Scientist: Let's start with the design itself, a 76-residue minibinder against nucleoside 2-deoxyribosyltransferase from a marine sediment metagenome. The sequence shown may be only one domain of the enzyme.

Target: MNIYLAARFRDRKRLRSVRDKLWNMGHEVVSSWLDEVRKPKFLTVQEWHCKLATKDLTEIRSADLLILDTLGNLMQGAGGGREFEFGFAYGQFHKKLVFLVGKRNNAFHALVDKQFPSWIAALRYIEICRRYYE

Starting binder: SKPQELAEIEQEQLRILGKLVNARQEFSRAAKSGKASSGELDAIAARIRSFNGQLDVLEAQFQKLQPEIQADEEAQ

Backbone model:
Amino acid sequence: MNIYLAARFRDRKRLRSVRDKLWNMGHEVVSSWLDEVRKPKFLTVQEWHCKLATKDLTEIRSADLLILDTLGNLMQGAGGGREFEFGFAYGQFHKKLVFLVGKRNNAFHALVDKQFPSWIAALRYIEICRRYYE
Amino acid sequence: SKPQELAEIEQEQLRILGKLVNARQEFSRAAKSGKASSGELDAIAARIRSFNGQLDVLEAQFQKLQPEIQADEEAQ
């Protein structure tokens, strides 16, 4: 599967570890934001943010599954970019699976296909169950 | 801190999951080879059960800690 991980940028180290496990299972993680690089000097901040956002949305469109992490709210403070990505994936005309890892924090989180209390619960499910989308 | 403990439990769960996936692959290779003894297959299966047990214990700790962190935040 092509999998997009939606989490806070401050959590990228944690989510790189999740990516490593998904890679070992034979999945592709398409979230390039996990390895974000510096802004080129010839771009304004706005131009750079536009390029990053457009790239992220393109990656979400290419994914079979988006997994939203809200566990970061318990470990560090909140951030909103991942909620936009969740809404974008859910609103895609072509069906995508949307999973939540962590607690539901708003009414829209009730729309996910599956919710897990931890990354280990989600990863054990993904490893065992290969036929959810069939 | 409790938030730091939660992150540490997650890291340990991921570490053990890596070992579990590797052990499952080892079992599959040994079983498909037709050359592994039943004793060898039983030894790998025992390790798989042990890793699953360790993950279950850590998951219980992880899920217990989440509402404690939320209760602490609401009390502030």

How does it sit?

Colleague: Two binder helices lie across a surface made of target helices and loops. Everything here, poses and outcomes alike, is computed by a structure prediction model; no assay has measured any of it.

On the binder's helix 1, L6 rests against the target's L74 and M75, and P3 and A7 also touch M75. E10 forms a salt bridge with R14, L14 covers S17 and K21, and L17 sits against I120 and L123, with Q13 also on I120. R24 pairs with E127. On helix 2, N52 and D56 both hold R124, by a hydrogen bond and a salt bridge, and L55 lies over I120 and R124. E59 hydrogen-bonds to S118, F62 covers L71 and S118, and Q63 touches P117. Q66 and I69 reach L74, and Q70 reaches K103.

Scientist: The first variant carries L6A, L17Y and Q63A. What happens?

Colleague: Predicted binding is reduced, and the working design stays as it is. L6 gives up its place on L74 and M75, L17 on I120 and L123, and Q63 on P117. The model no longer settles on a docked arrangement, so there are no new contacts to read. One likely factor is that alanine offers less surface than leucine or glutamine, but the three mutations can't be separated.

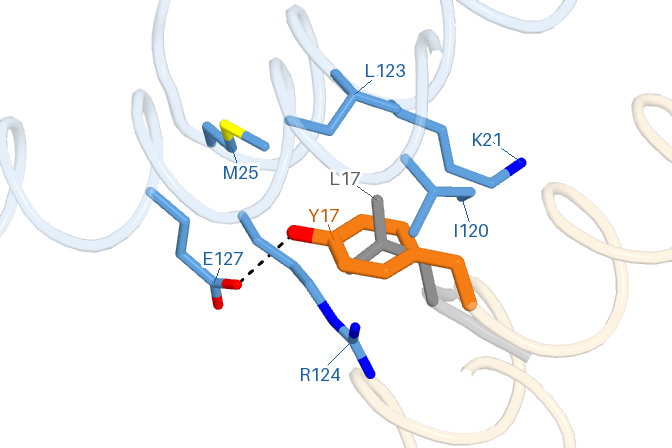
Close-up of L17Y, with the old side chain in gray, the new one in orange and the target's K21, M25, I120, L123, R124 and E127 in blue. The close-ups each come from a single predicted structure, whose polar contacts are dashed; some don't hold up in repeat predictions, and the text doesn't count them.

Scientist: Next, N22M with L55E.

Colleague: That gives a large predicted loss, so neither is kept. N22 has no lasting contact with the target to begin with. L55 does: it lies on I120 and R124. With both mutations the predicted complex loses its definition. Perhaps a charged glutamate is a poor replacement for leucine beside the greasy I120, even with R124 nearby, though N22M may contribute.

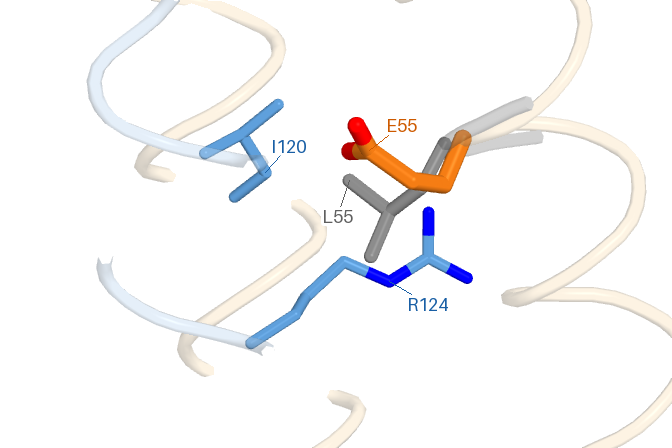
Close-up of L55E, laid onto the earlier design's pose, with the target's I120 and R124.

Scientist: And V21T with L55D?

Colleague: Computed binding goes down sharply, and the working design is unchanged. V21 only grazes the target's M25 and E127, while L55 has the firmer contact with I120 and R124. No reliable pose remains for either new residue. Aspartate is charged and smaller than leucine, so it probably can't replace that greasy contact; the pairing leaves the share of V21T open.

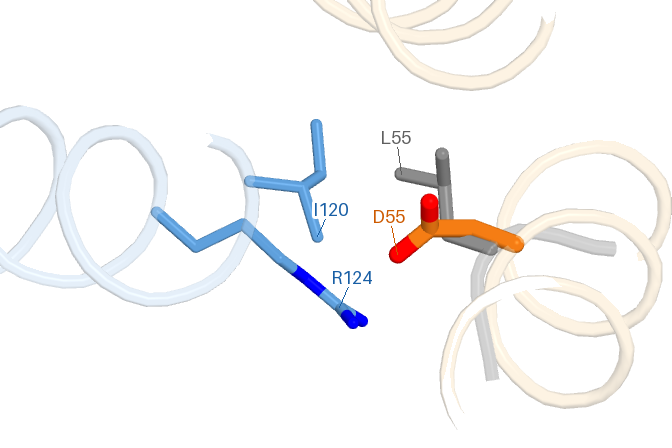
Close-up of L55D, laid onto the earlier design's pose, with the target's I120 and R124.

Scientist: The following variant combines L6Y, E10D and L17E.

Colleague: It is strongly disfavored by the calculation and is dropped. All three positions face the target: L6 at L74 and M75, E10 in its salt bridge with R14, and L17 against I120 and L123. The modelled docking falls apart. L17E puts a charge where two greasy target residues sit, which may well hurt, but the result belongs to the trio.

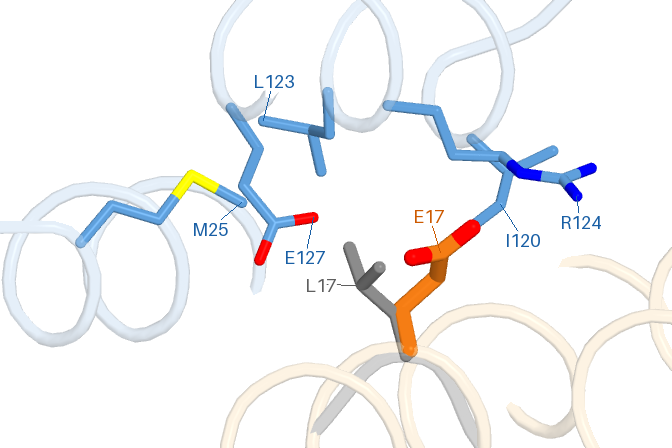
Close-up of L17E, laid onto the earlier design's pose, with the target's M25, I120, L123, R124 and E127.

Scientist: What about V21P, N22L and E59P together?

Colleague: A large predicted loss again, with nothing carried forward. V21 has a slight contact with M25 and E127, N22 has none that lasts, and E59 hydrogen-bonds to S118. Once they change, the model can't place the binder with confidence. Proline tends to break helices, and this variant puts one in each binder helix, so the fold itself may suffer as well as the E59 contact.

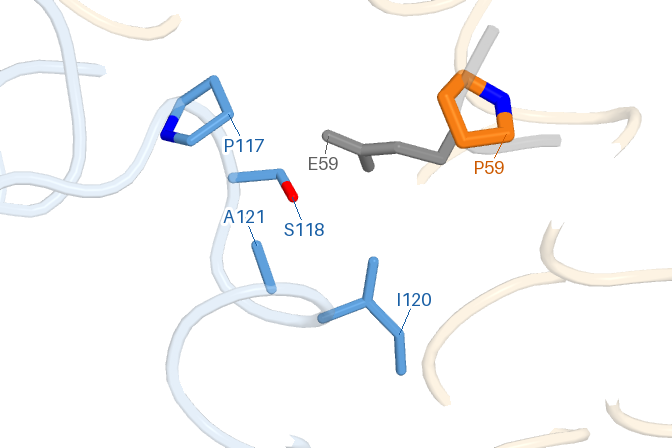
Close-up of E59P, laid onto the earlier design's pose, with the target's P117, S118, I120 and A121.

Scientist: Now a single mutation, E59V.

Colleague: Predicted binding is much weaker, and E59 stays. Here there is only one suspect. E59 sits on helix 2 and hydrogen-bonds to the target's S118; with valine, no trustworthy pose is left. Valine's side chain can't hydrogen-bond at all, so the loss of that polar link is the likely reason.

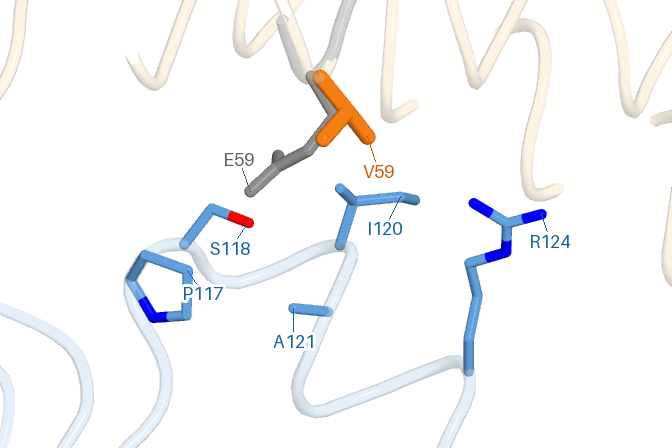
Close-up of E59V, laid onto the earlier design's pose, with the target's P117, S118, I120, A121 and R124.

Scientist: Then E59D, which keeps the charge.

Colleague: This too is a large predicted loss, and glutamate remains in the working design. Aspartate has the same acid group on a shorter side chain, yet the predicted docking is lost just as it is with valine. Charge alone doesn't seem to be enough at this position. The reach of glutamate toward S118 probably matters too.

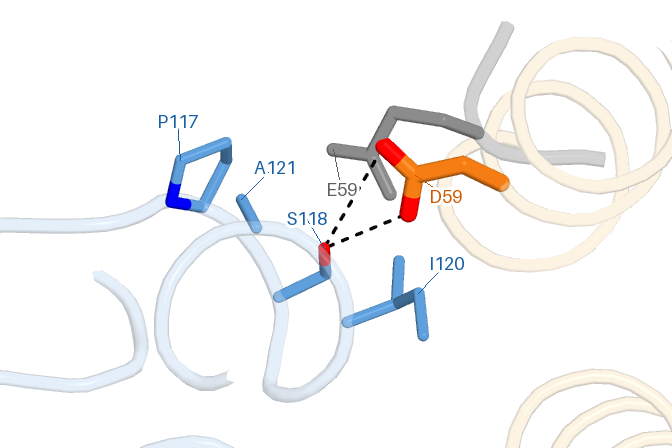
Close-up of E59D, with the target's P117, S118, I120 and A121.

Scientist: Q13V and Q63W come as a pair. How do they do?

Colleague: Computed binding falls a long way, and both glutamines stay. Q13 lies against I120 from helix 1, and Q63 touches P117 from helix 2. Neither replacement is placed with any certainty. Tryptophan is far bulkier than glutamine and may not fit beside P117, but Q13V changes at the same time, so this is only a guess.

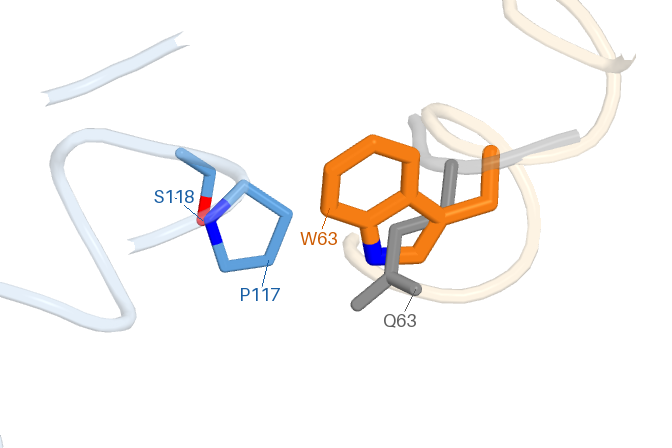
Close-up of Q63W, laid onto the earlier design's pose, with the target's P117 and S118.

Scientist: The next variant has A7Y, L14F and F27E.

Colleague: A large predicted gain, so all three mutations enter the working design. The whole pose shifts. Residue 7 moves from M75 to R14, now as a tyrosine. L14 touches S17 and K21, whereas F14 covers S17, V18, K21, W119 and L123, and the backbone at 14 also hydrogen-bonds to K21. Residue 27 has no lasting contact before or after.

Elsewhere, P3 and L6 let go of M75, V21 meets E127, R24 reaches R131, and Q63 trades its packing on P117 for a hydrogen bond to that residue's backbone. The larger aromatic ring at 14 plausibly helps by covering more greasy surface, but the three mutations arrive together and share the credit.

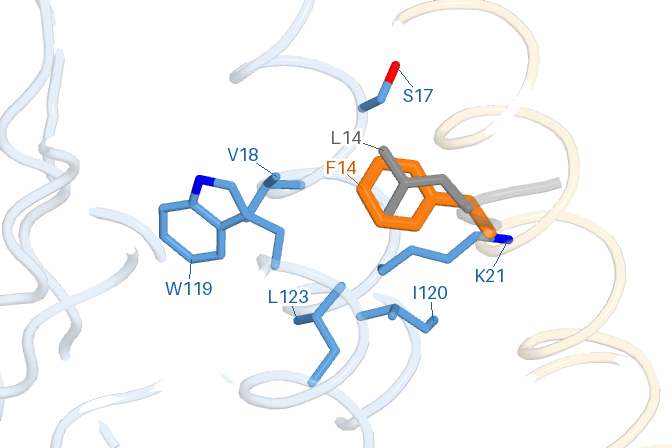
Close-up of L14F, with the target's S17, V18, K21, W119, I120 and L123.

Scientist: On that new working design, Q11P with E59I?

Colleague: Predicted binding is far weaker, and neither is kept. In the shifted pose Q11 hydrogen-bonds to S17, and E59 still holds S118. With both replaced, the model finds no dependable arrangement. Isoleucine, like valine, has no polar group to offer S118, which probably counts against it; a proline inside helix 1 could do harm of its own.

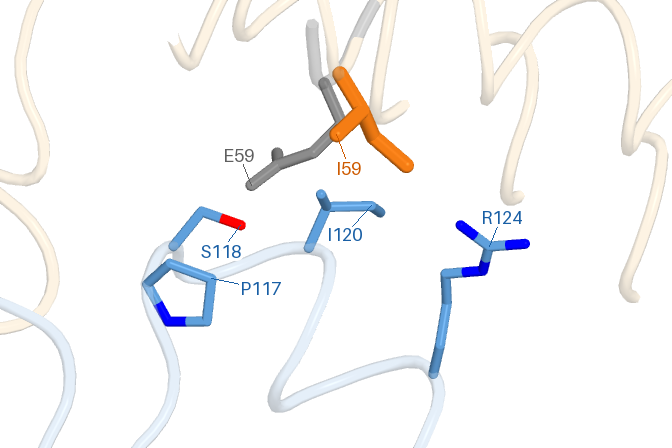
Close-up of E59I, laid onto the earlier design's pose, with the target's P117, S118, I120 and R124.

Scientist: E27D, by itself?

Colleague: Predicted binding is essentially unchanged, so the working design keeps E27. Neither the glutamate nor the aspartate makes a steady contact with the target here. Both are acids that differ only in length, and with nothing firmly held at this point, the length seems to matter little.

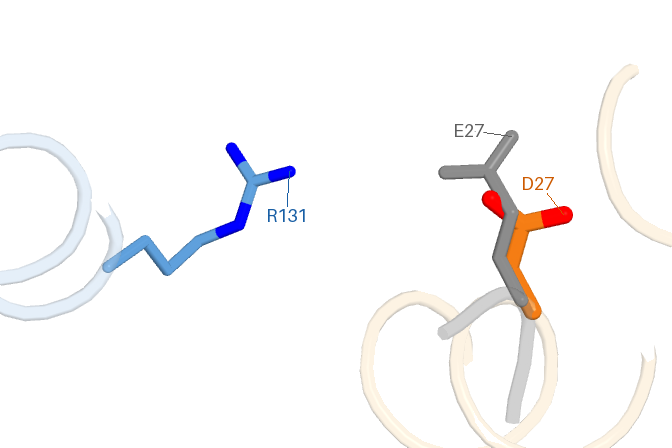
Close-up of E27D, with the target's R131.

Scientist: Three on helix 2 now: D56L, E59D and F62I.

Colleague: The calculation disfavors this variant heavily, and all three originals remain. D56 makes a salt bridge with R124, E59 hydrogen-bonds to S118, and F62 lies over L71 and S118. None of the replacements has a reliable position. Leucine can't form the salt bridge, and E59D on its own is already a large predicted loss on the starting design, so there are at least two plausible causes.

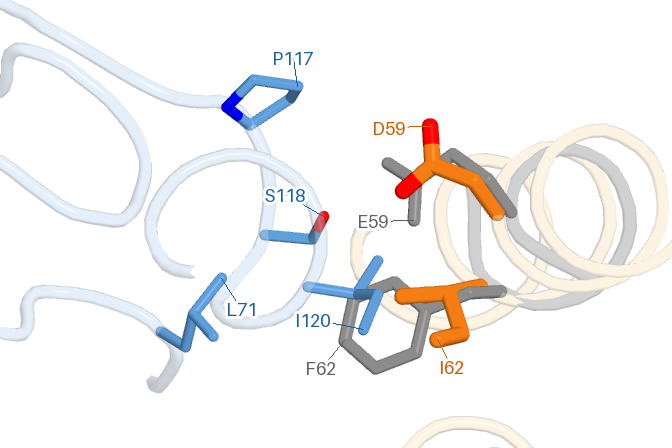
Close-up of E59D and F62I, laid onto the earlier design's pose, with the target's L71, P117, S118 and I120.

Scientist: N52Q with Q63L?

Colleague: A steep predicted loss; the working design stands. This time a pose can be read. N52 hydrogen-bonds to R124, while Q52 makes only a faint contact with it. L63 lies against P117, but the hydrogen bond from Q63 to the P117 backbone is gone, as leucine's side chain can't make one.

On helix 1, P3 and L6 return to M75, and L6 to L74 too. Meanwhile Q11 loses S17, and F14 loses its grip on K21. The drop seems to go with lost polar contacts, though which mutation matters more is unclear.

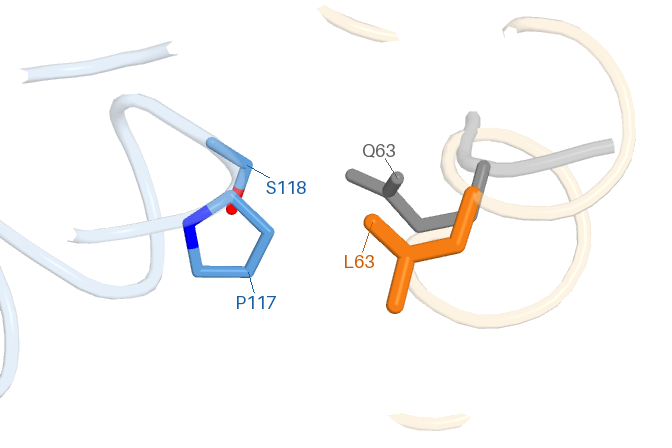
Close-up of Q63L, with the target's P117 and S118.

Scientist: Then E10Y, L55D and E59R.

Colleague: Computed binding is sharply down, and none of them is adopted. E10 has its salt bridge with R14, L55 its contact with I120 and R124, and E59 its hydrogen bond to S118. All three are disturbed at once and the predicted complex is no longer defined. Tyrosine carries no charge to pair with R14, which may be part of it, but the mutations can't be told apart.

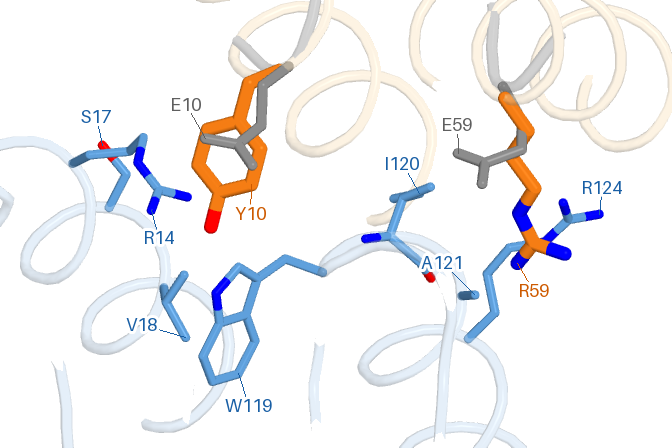
Close-up of E59R and E10Y, laid onto the earlier design's pose, with the target's R14, S17, V18, W119, I120, A121 and R124.

Scientist: And F62Y together with Q63G?

Colleague: This one is favored by the calculation, a plain gain, and both mutations join the working design. Y62 keeps the contact with S118 but leaves L71. G63 has no side chain, so the hydrogen bond to the P117 backbone disappears.

In exchange, Q70 now packs against L71 and hydrogen-bonds to its backbone, and R24 settles on E127. Q11 loses S17, and the backbone bond from F14 to K21 goes. Perhaps less bulk at 63 lets helix 2 sit better on the loop, but the contacts don't prove that, nor do they divide the credit.

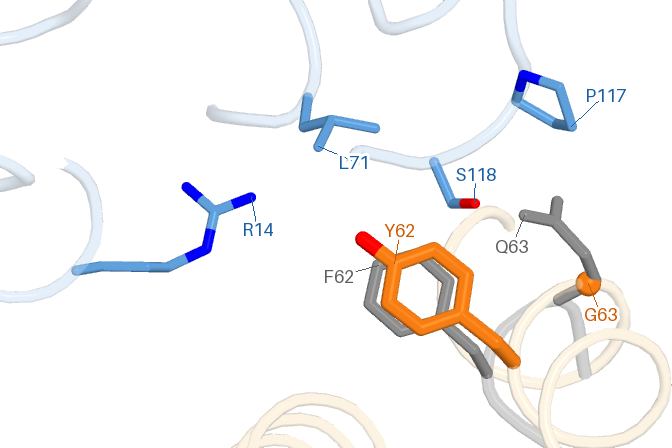
Close-up of F62Y and Q63G, with the target's R14, L71, P117 and S118.

Scientist: R24Y, as a single mutation?

Colleague: Predicted binding is improved again, clearly, and Y24 is carried forward. R24 has a salt bridge with E127 but also sits close to R131, which has the same positive charge. Y24 gives up the salt bridge and still lies against both residues. Removing the repulsion from R131 is a reasonable explanation.

Around it, V21 reaches M25, the Q25 side chain hydrogen-bonds to the N24 backbone, and the backbone of N52 bonds to R124. F14 loses L123.

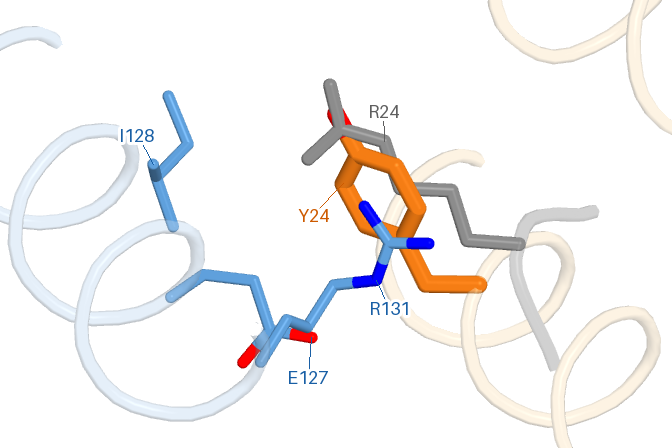
Close-up of R24Y, with the target's E127, I128 and R131.

Scientist: L55Q, also alone?

Colleague: Predicted binding drops a great deal, and L55 stays. Both leucine and glutamine lie against R124, so the local contact looks much the same. The changes are farther off: F14 loses V18, Q25 loses the N24 backbone, and Q70 loses the G72 backbone. Glutamine is polar where leucine is greasy, which may cost something, but the contacts don't fully account for so large a fall.

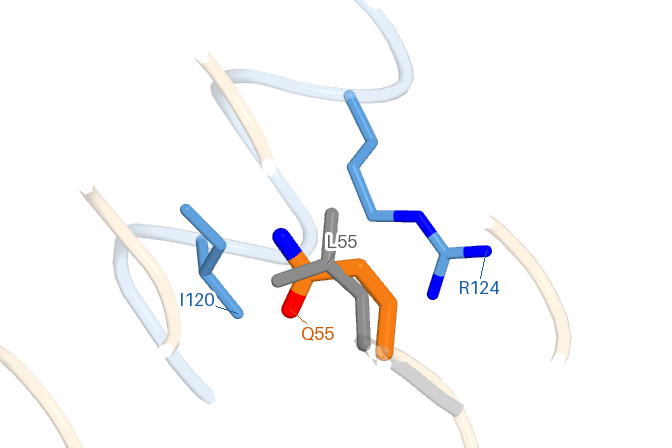
Close-up of L55Q, with the target's I120 and R124.

Scientist: And Q70N?

Colleague: A large predicted loss, so Q70 is retained. Its side chain hydrogen-bonds to the backbone of T70, L71 and G72 and also lies against L71, G72 and K103. N70 has only a weak contact with K103. Asparagine has the same amide on a shorter side chain, so it probably can't reach the loop. Q66 loses its bond to the L71 backbone as well, and F14 trades K21 and I120 for W119 and L123.

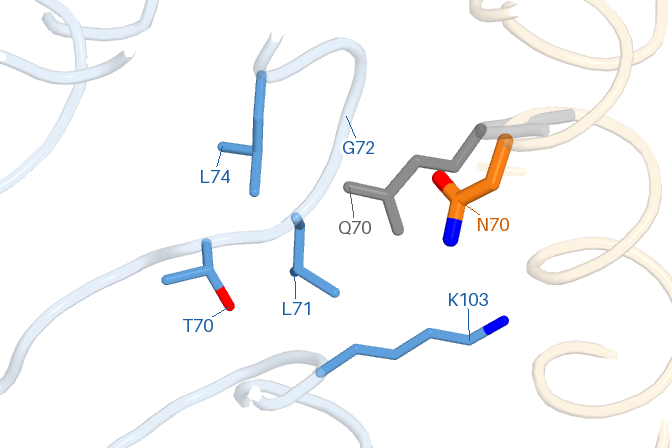
Close-up of Q70N, with the target's T70, L71, G72, L74 and K103.

Scientist: So which design ends up best?

Colleague: The one with A7Y, L14F, F27E, F62Y, Q63G and R24Y, a large predicted gain over the start.

Final binder: SKPQELYEIEQEQFRILGKLVNAYQEESRAAKSGKASSGELDAIAARIRSFNGQLDVLEAQYGKLQPEIQADEEAQ

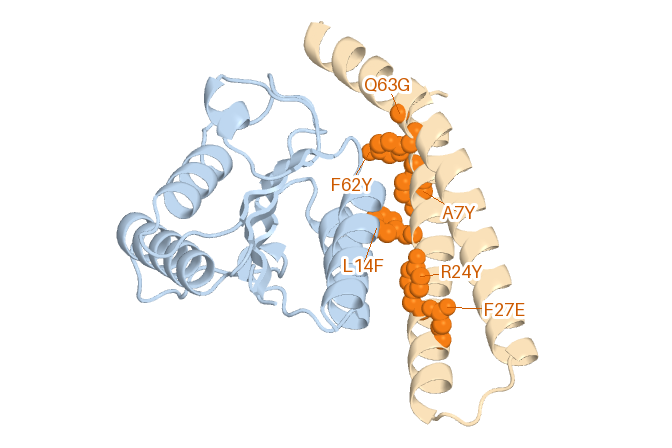
The whole final complex, with the target in pale blue, the binder in pale orange and the side chains that differ from the start as orange spheres.

Scientist: What does this target want from a binder, then?

Colleague: The predictions favor a greasy strip on helix 1 flanked by well-placed polar groups. F14 and L17 cover the area around S17, V18, K21, I120 and L123. Leucine at 17 looks worth keeping, since tyrosine and glutamate appear only in losing variants, though always with other mutations. Phenylalanine at 14 looks good, but it is never tested alone.

Charges should face their opposites: E10 toward R14, D56 toward R124, E27 toward R131. The evidence for 10 and 56 comes only from combinations, and at 27 aspartate does as well as glutamate. At 24, beside both E127 and R131, an uncharged aromatic is predicted to beat arginine, and that mutation is isolated.

On helix 2, the clearest demands are E59, L55 and Q70. E59 faces S118, and every replacement there goes with a large predicted loss, including valine and aspartate alone. L55 should stay greasy: glutamine fails alone, and the acids fail in company. Q70 needs its full length to hold the T70 to G72 loop. Tyrosine at 62 with glycine at 63 works as a pair, while alanine, tryptophan and leucine at 63 all occur in losing variants.

What to avoid, as far as the predictions go, is shortening or greasing the polar contacts at 59 and 70, putting polar or charged groups at 55, and placing proline within either helix, though proline is only seen alongside other mutations. Whether the final design truly binds remains unknown.